# Reading mutations at a minibinder interface

The target is a gene transfer agent family protein from Candidatus Colimorpha enterica, or possibly one domain of it: MTAADTKGLEIPDCVIPLCINGKEFRLYATSGLSDTLVALAEEAVRLSVLTKDGNRSSVTVKFLERAIDGILGDGAVDGIFGEREPDICGLCDIVTYIAAEFADYGKMRLDRMARIGGDAE

The starting design is a minibinder of 85 residues: DEEERRDIKRIIRMIYNIIKRFADFLRRSKNPEVREEAERILEEAEEIFEELEERDDFDEDELIRILFRLLALLVRLMALFRRLQ

In silico complex, binder last:
């Protein structure tokens, strides 16, 4: 058979299901997501140093929109807000929800690793 | 706007609490670089939050600066998840 014989490699579920304003998202905890988060973190550091007073709110909103679309997929902010204009508080609520769900995923992974590996330290 | 300042402060507190939650479980990682980076981020976040809690005369621009700084720390924490293993 071909590469379609994918049933021979079953990888544990790395999907984090999310629901925001009734819209469902699936966050895949892969190296692709990791690369996106690294890039966002580097951008955040750069922006925090370079952003001038007076533009800080606009820069923050744009960063949050890029972060959410980068994490959830292009168009995610538009899908969540619809015709409403995104605001800092709403965007931050989305980011904190994502972060909390991601923290739960990370904790579950560490708990599973401890049971399997017999963590010594 | 006083209402907006209150909303921003609430969000700052929520972000800080998530940073603490992240750092708390990251110290269980077997990767010492992850543990050390998480601790540095938490210390920085604690300093920022203590400044927020010790003053009540922040204007909106100052609060947005604090918010942005904590958001950057949160994203740095999230980026560590791949290195847990």
């Amino acid at each position: 058979m071909t590469a379609a014989d994918t049933k021979g490699l079953e990888i544990p579920d790395c999907v984090i299901p999310l629901c925001i304003n009734g819209k469902e998202f699936r966050l895949y905890a892969t190296s692709g997501l990791s690369d996106t988060l690294v890039a966002l973190a580097e951008e955040a550091v750069r922006l925090s140093v370079l952003t001038k007073d007076g533009n800080r709110s606009s820069v923050t909103v744009k960063f949050l929109e890029r972060a959410i679309d980068g994490i959830l997929g292009d168009g995610a902010v538009d899908g969540i807000f619809g015709e409403r204009e995104p605001d800092i508080c709403g965007l931050c609520d989305i980011v904190t929800y994502i972060a909390a769900e991601f923290a739960d995923y990370g904790k579950m992974r560490l708990d599973r690793m401890a049971r399997i590996g017999g963590d010594a330290e | 706007d006083e209402e907006e300042r209150r909303d921003i402060k609430r969000i700052i507190r929520m972000i800080y609490n998530i940073i603490k939650r992240f750092a708390d479980f990251l110290r269980r990682s077997k990767n010492p670089e992850v543990r050390e980076e998480a601790e540095r981020i938490l210390e920085e976040a604690e300093e920022i939050f203590e400044e927020l809690e010790e003053r009540d005369d922040f204007d909106e621009d100052e609060l947005i600066r604090i918010l942005f700084r904590l958001l950057a720390l949160l994203v740095r924490l999230m980026a560590l998840f791949r290195r847990l293993q």

The site is mostly helical, a nonpolar surface with charged residues around it. Binder helix 1 lies along the target from Cys89 to Asp111. Binder helix 3 touches that stretch too, and also covers target residues such as Leu37, Ala41 and Phe63.

All structures and binding effects below are model predictions, and experiments might show otherwise. Each variant is made from, and compared with, the best design so far, called the parent.

## 1. I64D

Is I64D worth making in the binder?

Not for binding, since essentially no change is expected. Like the isoleucine, Asp64 in helix 3 rests against target Arg56 and Ser57, and it adds a hydrogen bond to the Ser57 backbone. Elsewhere, binder Arg21 loses its salt bridge to target Asp104. The polar surroundings of position 64 seem to tolerate a charge. The parent stays.

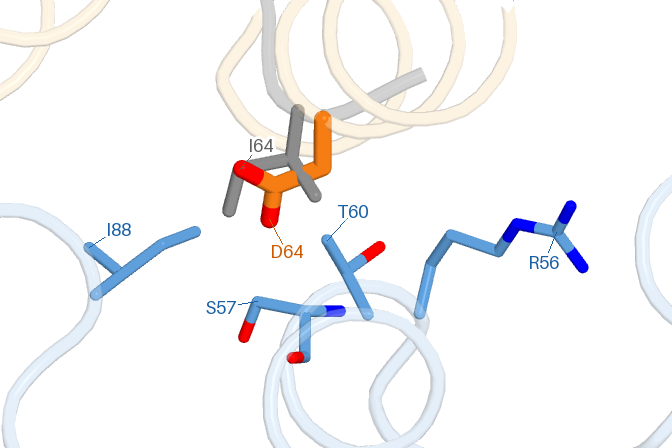
I64D, with the old side chain gray, the new one orange, and target Arg56, Ser57, Thr60 and Ile88 blue. Dashes in these pictures mark polar contacts in a single prediction; the discussion ignores those that don't recur across predictions.

## 2. I18F and L84R

In which direction, if any, do I18F and L84R together move binding?

Downward: predicted binding deteriorates sharply. In helix 1, Phe18 keeps target Ala99 but trades Thr96 for Ala100, and binder Arg10 and Arg21 lose their salt bridges. In helix 3, Arg84 gives up the leucine's contact with target Leu110. The bulky ring may unsettle helix 1, although the two effects cannot be separated.

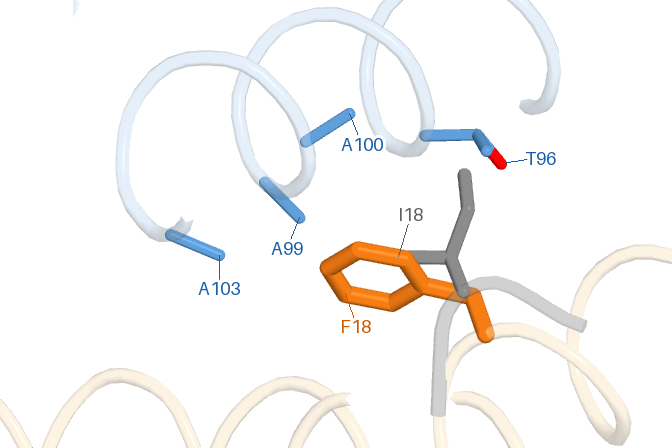
I18F beside target Thr96, Ala99, Ala100 and Ala103.

## 3. R28A

How does R28A alter the interaction with the target?

The modelled interaction is diminished. Arg28 in binder helix 1 lies against target Leu110 and forms a salt bridge with Asp111, whereas alanine only grazes Leu110. Arginine probably suits this spot because it offers both a long stem for packing and a positive tip for the acid.

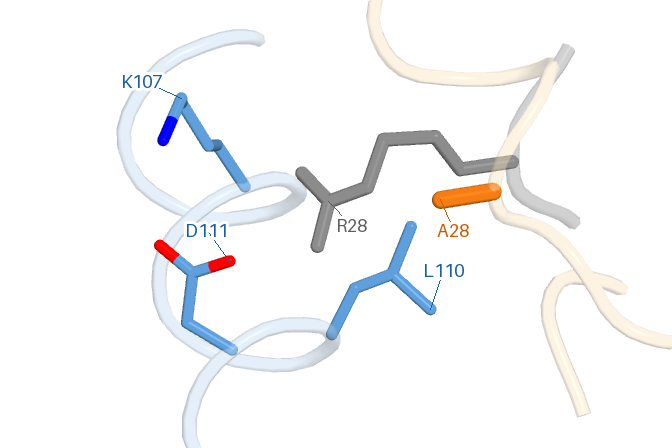
R28A beside target Lys107, Leu110 and Asp111.

## 4. F68Y and A79W

Is binding better after F68Y and A79W?

No, it is predicted to be worse. Both helix 3 positions keep their partners, while Tyr68 adds a hydrogen bond to target Thr60 and Trp79 reaches target Ser34. Binder Phe25, Ile64 and Arg65, however, each lose some packing. Added bulk at either position may spoil the fit elsewhere.

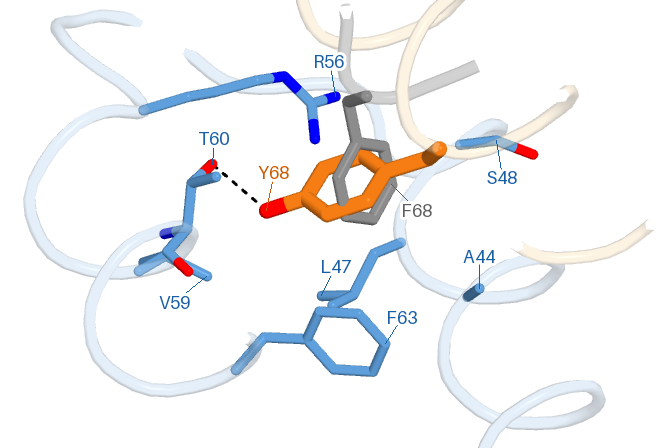
F68Y among target Leu47, Ser48, Thr60 and Phe63.

## 5. R28L

Would R28L be a worthwhile mutation?

Probably not, as binding is predicted to fall. Leucine cannot replace the arginine's salt bridge to target Asp111, and it makes no lasting contact even with the nonpolar Leu110. Hydrophobic character alone appears insufficient at this helix 1 position.

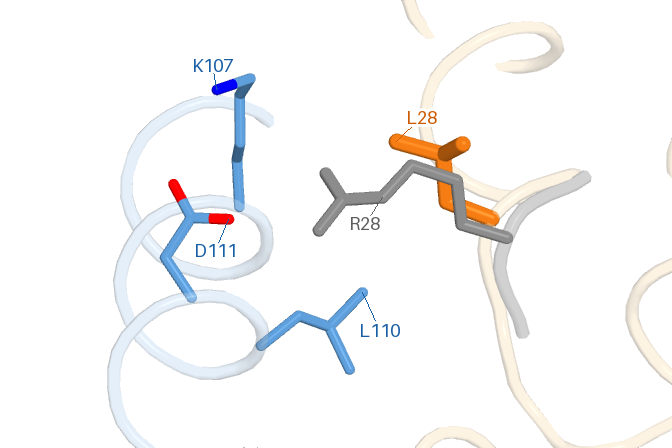
R28L near target Lys107, Leu110 and Asp111.

## 6. M78E

Which way, if at all, does binding move in the M78E variant?

Downward, with a large predicted loss. Met78 in binder helix 3 nestles among target Leu37, Ala99 and Phe102. Glutamate retains only Phe102, and the binder shifts on the target. The likely cause is the cost of taking a charge out of water and into a nonpolar pocket.

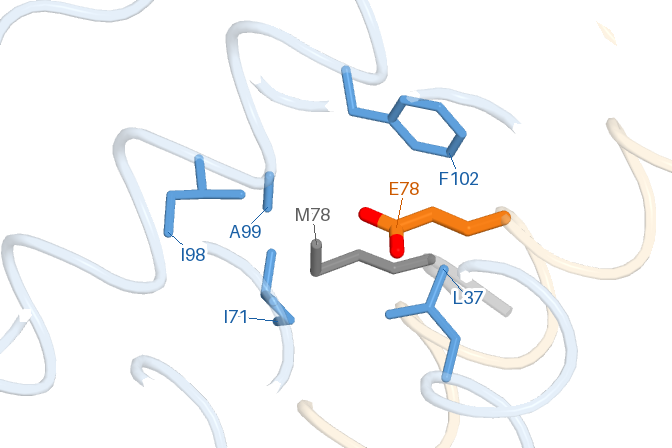
M78E among target Leu37, Ile71, Ile98, Ala99 and Phe102.

## 7. L67Y and L71T

What do L67Y and L71T do to the interaction?

It is greatly diminished in the prediction. In the parent's helix 3, Leu67 touches target Ile88 and Cys92, and Leu71 touches target Leu64. The variant cannot be placed reliably, so its contacts are unknown. A larger ring, a smaller polar side chain, or both may disrupt this hydrophobic fit.

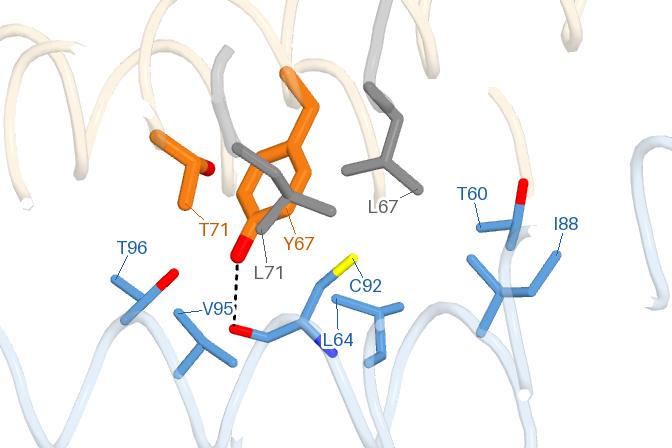
L67Y and L71T with target Leu64, Ile88, Cys92 and Val95.

## 8. R28S and K30R

Does the variant with R28S and K30R bind better?

No, its computed binding is worse. Ser28 loses the salt bridge to target Asp111 and scarcely reaches Leu110. Binder position 30, in a loop, has no stable target contact as either lysine or arginine. The loss probably comes from position 28, in line with the single mutations there.

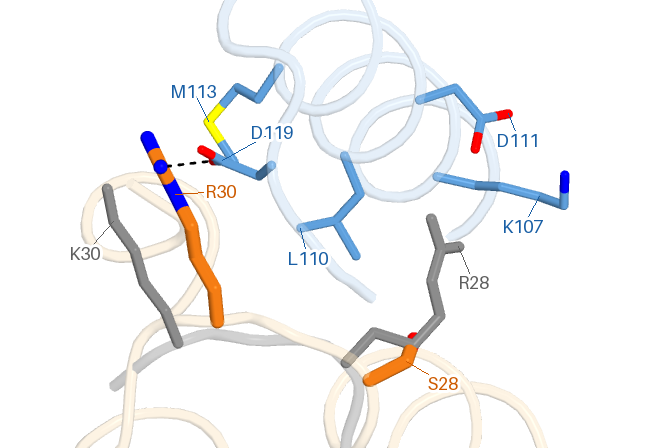
R28S and K30R with target Lys107, Leu110, Asp111 and Met113.

## 9. R28E and R76K

Is it worth combining R28E with R76K?

Probably not, since weaker binding is expected. Glu28 only brushes target Lys107 and Leu110, and its negative charge cannot pair with Asp111. In helix 3, Lys76 touches target Ala41 just as arginine does. Binder Arg10 also loses its bridge to target Asp93, but the earlier variants make removal of Arg28 the likelier cause.

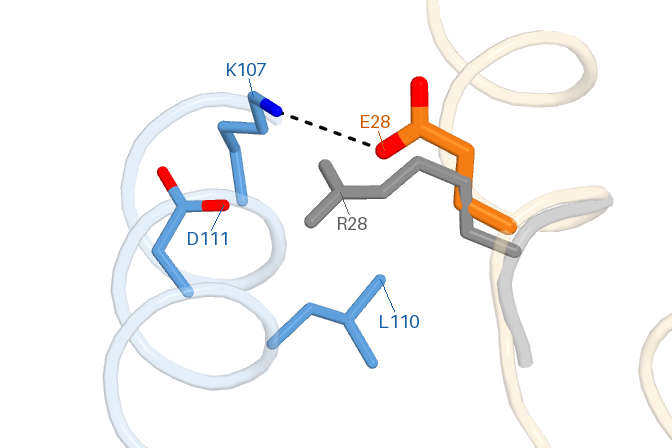
R28E beside target Lys107, Leu110 and Asp111.

## 10. L84A

For L84A, what is the direction of any change in binding?

Upward: predicted binding improves. Leu84, at the end of binder helix 3, leans on target Leu110, while alanine hardly touches it. No new contact appears, so the contacts do not explain the gain. This variant becomes the parent, and L84A is carried forward.

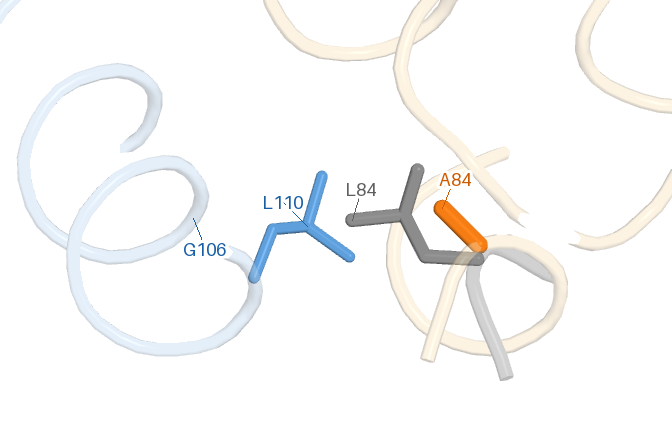
L84A near target Gly106 and Leu110.

## 11. F22R and L67F

How do F22R and L67F affect the interaction?

The predicted interaction is much diminished. Phe22 in helix 1 covers target Ala99, Phe102 and Ala103, and arginine exchanges that packing for a salt bridge to Asp104. Binder Arg21 loses its own bridge to that acid, Phe67 keeps target Cys92 but loses Ile88, and the binder shifts. A new charge pair seems a poor substitute for nonpolar packing, though neither mutation is tested alone.

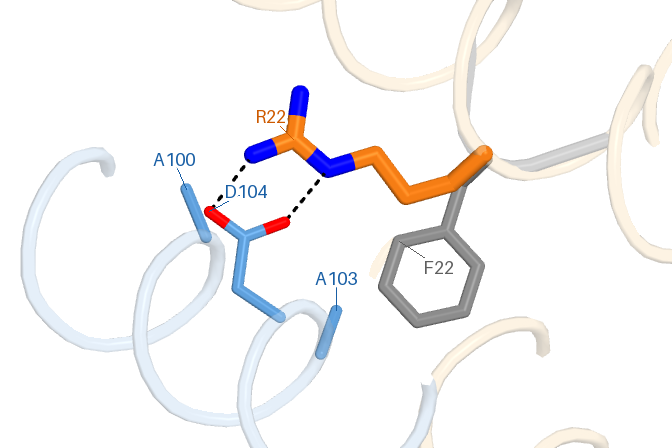
F22R near target Ala100, Ala103 and Asp104, with the old binder laid onto the new pose.

## 12. I18K and M78L

Is binding any better with I18K and M78L?

No, it is predicted to be far worse. Lys18 keeps target Thr96 but loses Ala99 and Ala100, and binder Arg10 loses its salt bridge. Leu78 preserves the methionine's partners, target Leu37, Ala99 and Phe102. Suspicion falls on placing lysine against a nonpolar patch, though leucine's branched shape could also matter.

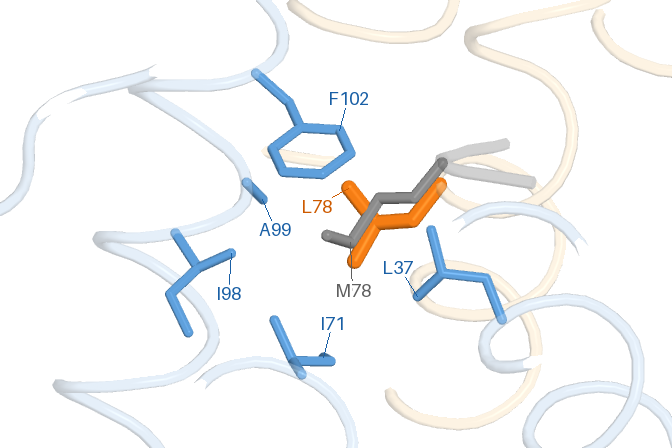
M78L among target Leu37, Ala99 and Phe102.

## 13. R21Y

Is R21Y worth adopting?

Probably not, because binding is predicted to fall steeply. Arg21 in helix 1 touches target Ala100 and pairs with Asp104, despite the nearby positive Lys107. Tyrosine instead meets Ala103 and hydrogen-bonds to Asp104, while binder Ile18 loses packing and Arg10 its salt bridge. Since I64D loses the Asp104 bridge without evident cost, the wider disturbance of helix 1 may matter more.

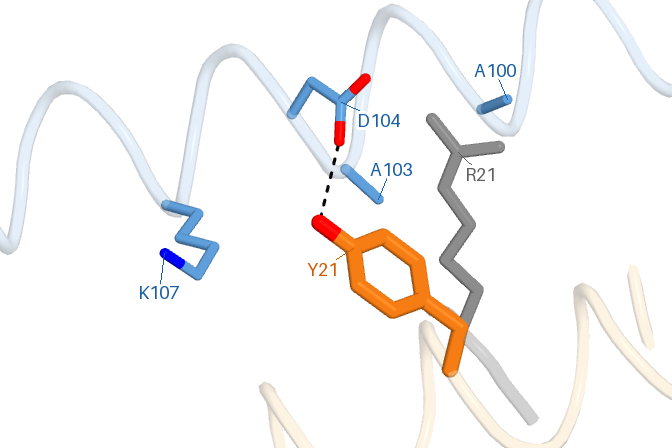
R21Y beside target Ala100, Ala103, Asp104 and Lys107.

## 14. L67T

In which direction, if any, does L67T move binding?

Downward: computed binding deteriorates greatly. Binder Leu67 sits against target Ile88 and Cys92, but threonine holds no steady contact. Gains farther along helix 3, at Ala72 and Phe81, evidently do not compensate. This single mutation suggests that the patch needs leucine's reach and nonpolar surface.

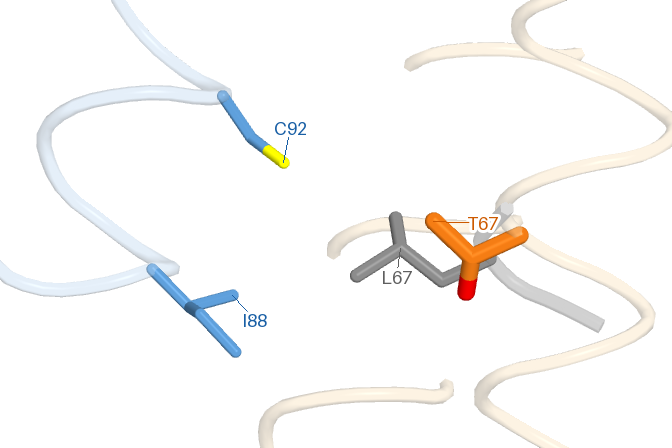
L67T beside target Ile88 and Cys92.

## 15. I11L and Q85L

How is the interaction altered by I11L and Q85L?

It is predicted to be enhanced. In helix 1, Leu11 keeps target Cys89 and Cys92 and adds Ile88. At the binder's C-terminus, Gln85 only skims target Arg109 and Met113, whereas Leu85 settles against Arg109 and Leu110. Either mutation could help by extending nonpolar packing, even though the bridge from binder Arg10 to target Asp93 is lost. Both enter the new parent.

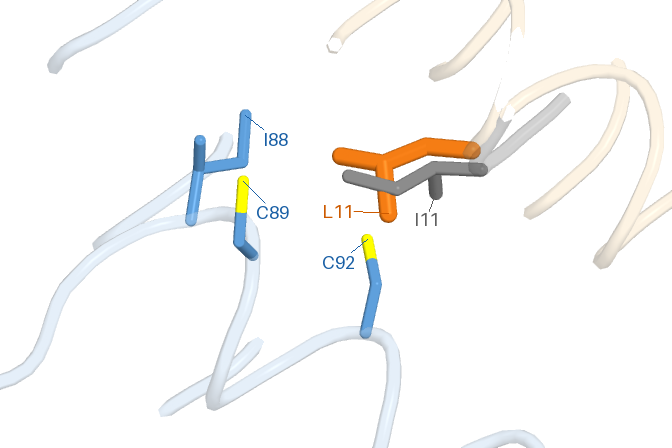
I11L beside target Ile88, Cys89 and Cys92.

## 16. I64M and F68T

Is binding better after I64M and F68T, or not?

Not better, as the prediction is about unchanged. Thr68 loses the ring's packing against target Leu47 and Phe63, keeps Ala44 and Ser48, and hydrogen-bonds to Thr60. Met64 extends its contacts from target Arg56 to Ser57 and Thr60. The mutations may offset each other, or both positions may be tolerant. Neither is kept.

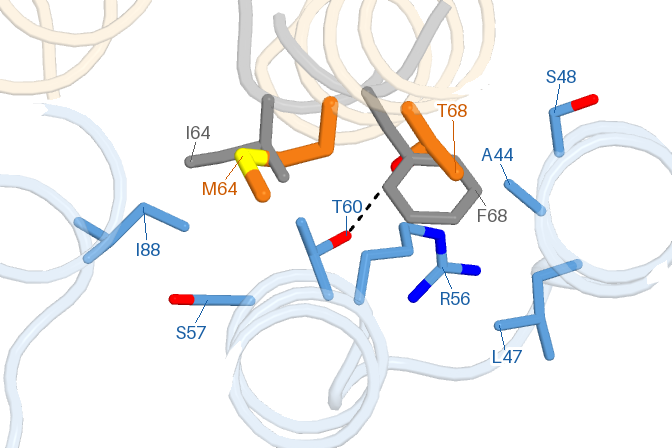
F68T and I64M with target Ala44, Leu47, Ser48, Arg56, Ser57 and Thr60.

## 17. F68L and V75F

Are F68L and V75F worth making together?

Probably, yes. A gain in binding is predicted. Leu68 retains the phenylalanine's partners and adds target Arg56. Farther along helix 3, Phe75 keeps target Leu40, Ala41 and Phe63, and reaches Val95 in place of Leu37. Its ring may fill the space between target helices better than valine does, but the credit belongs to the pair. Both join the parent.

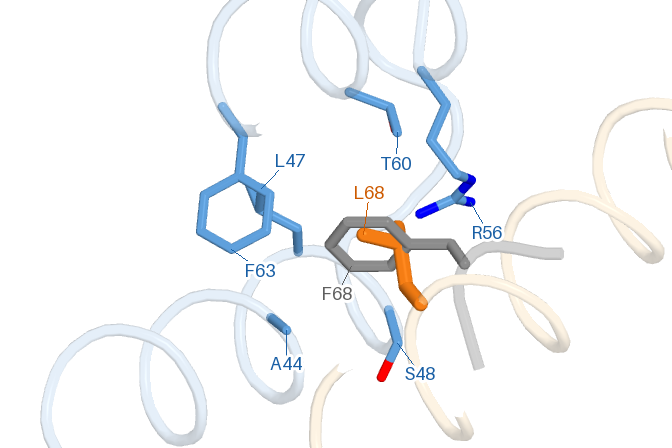
F68L among target Ala44, Leu47, Ser48, Arg56, Thr60 and Phe63.

## 18. L68V

Which way, if at all, does L68V move binding?

Neither way, with predicted binding about the same. The shorter valine loses target Arg56 and Phe63 but keeps Ala44, Leu47, Ser48 and Thr60. Binder Leu71 and Ala72 pick up target Leu64 and Ala44 respectively, which may make up the difference. The parent keeps Leu68.

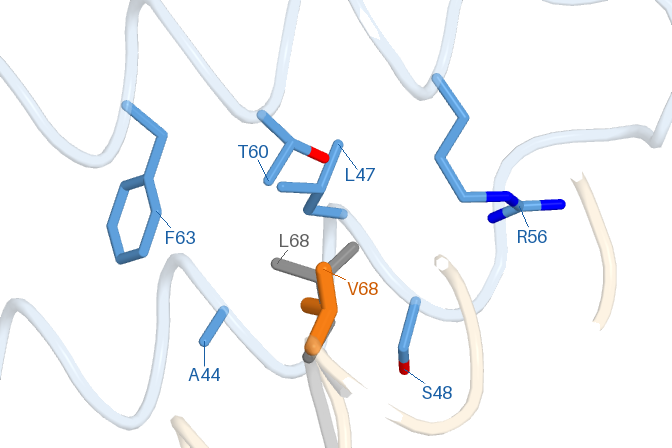
L68V among target Ala44, Leu47, Ser48, Arg56, Thr60 and Phe63.

## What this target wants from a binder

The best design is variant 17, which carries I11L, F68L, V75F, L84A and Q85L. It is predicted to bind far better than the starting design, and its interface is modelled with confidence.

Its sequence is: DEEERRDIKRLIRMIYNIIKRFADFLRRSKNPEVREEAERILEEAEEIFEELEERDDFDEDELIRILLRLLALLFRLMALFRRAL

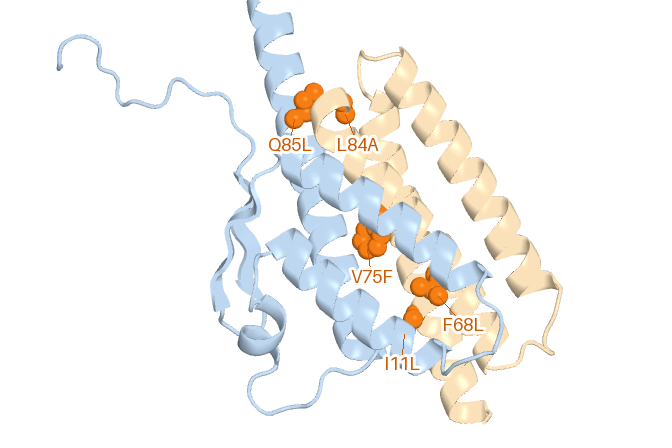
The whole final complex, with the target pale blue, the binder pale orange, and side chains that differ from the start as orange spheres.

The predictions favor a nonpolar core shared between the binder's helices 1 and 3. The clearest evidence is for Leu67 against target Ile88 and Cys92, and Met78 against target Leu37, Ala99 and Phe102. Paired mutations also support keeping binder Ile18 and Phe22 over the patch around target Ala99. Binder Phe25 and Phe81 pack broadly, though no variant tests them.

Beside that core, the predictions favor arginine at binder positions 21 and 28, facing target Asp104 and Asp111. They also favor alanine over leucine at 84, leucines at 11 and 85 together, and Leu68 combined with Phe75. Positions 64 and 68 appear the most accommodating.

The changes to avoid, by these predictions, are charged or short polar side chains in the core and replacement of Arg21 or Arg28. Extra bulk calls for care: the variant with a new ring at 75 gains, but those with new rings at 18, 67 or 79 lose, each alongside another mutation.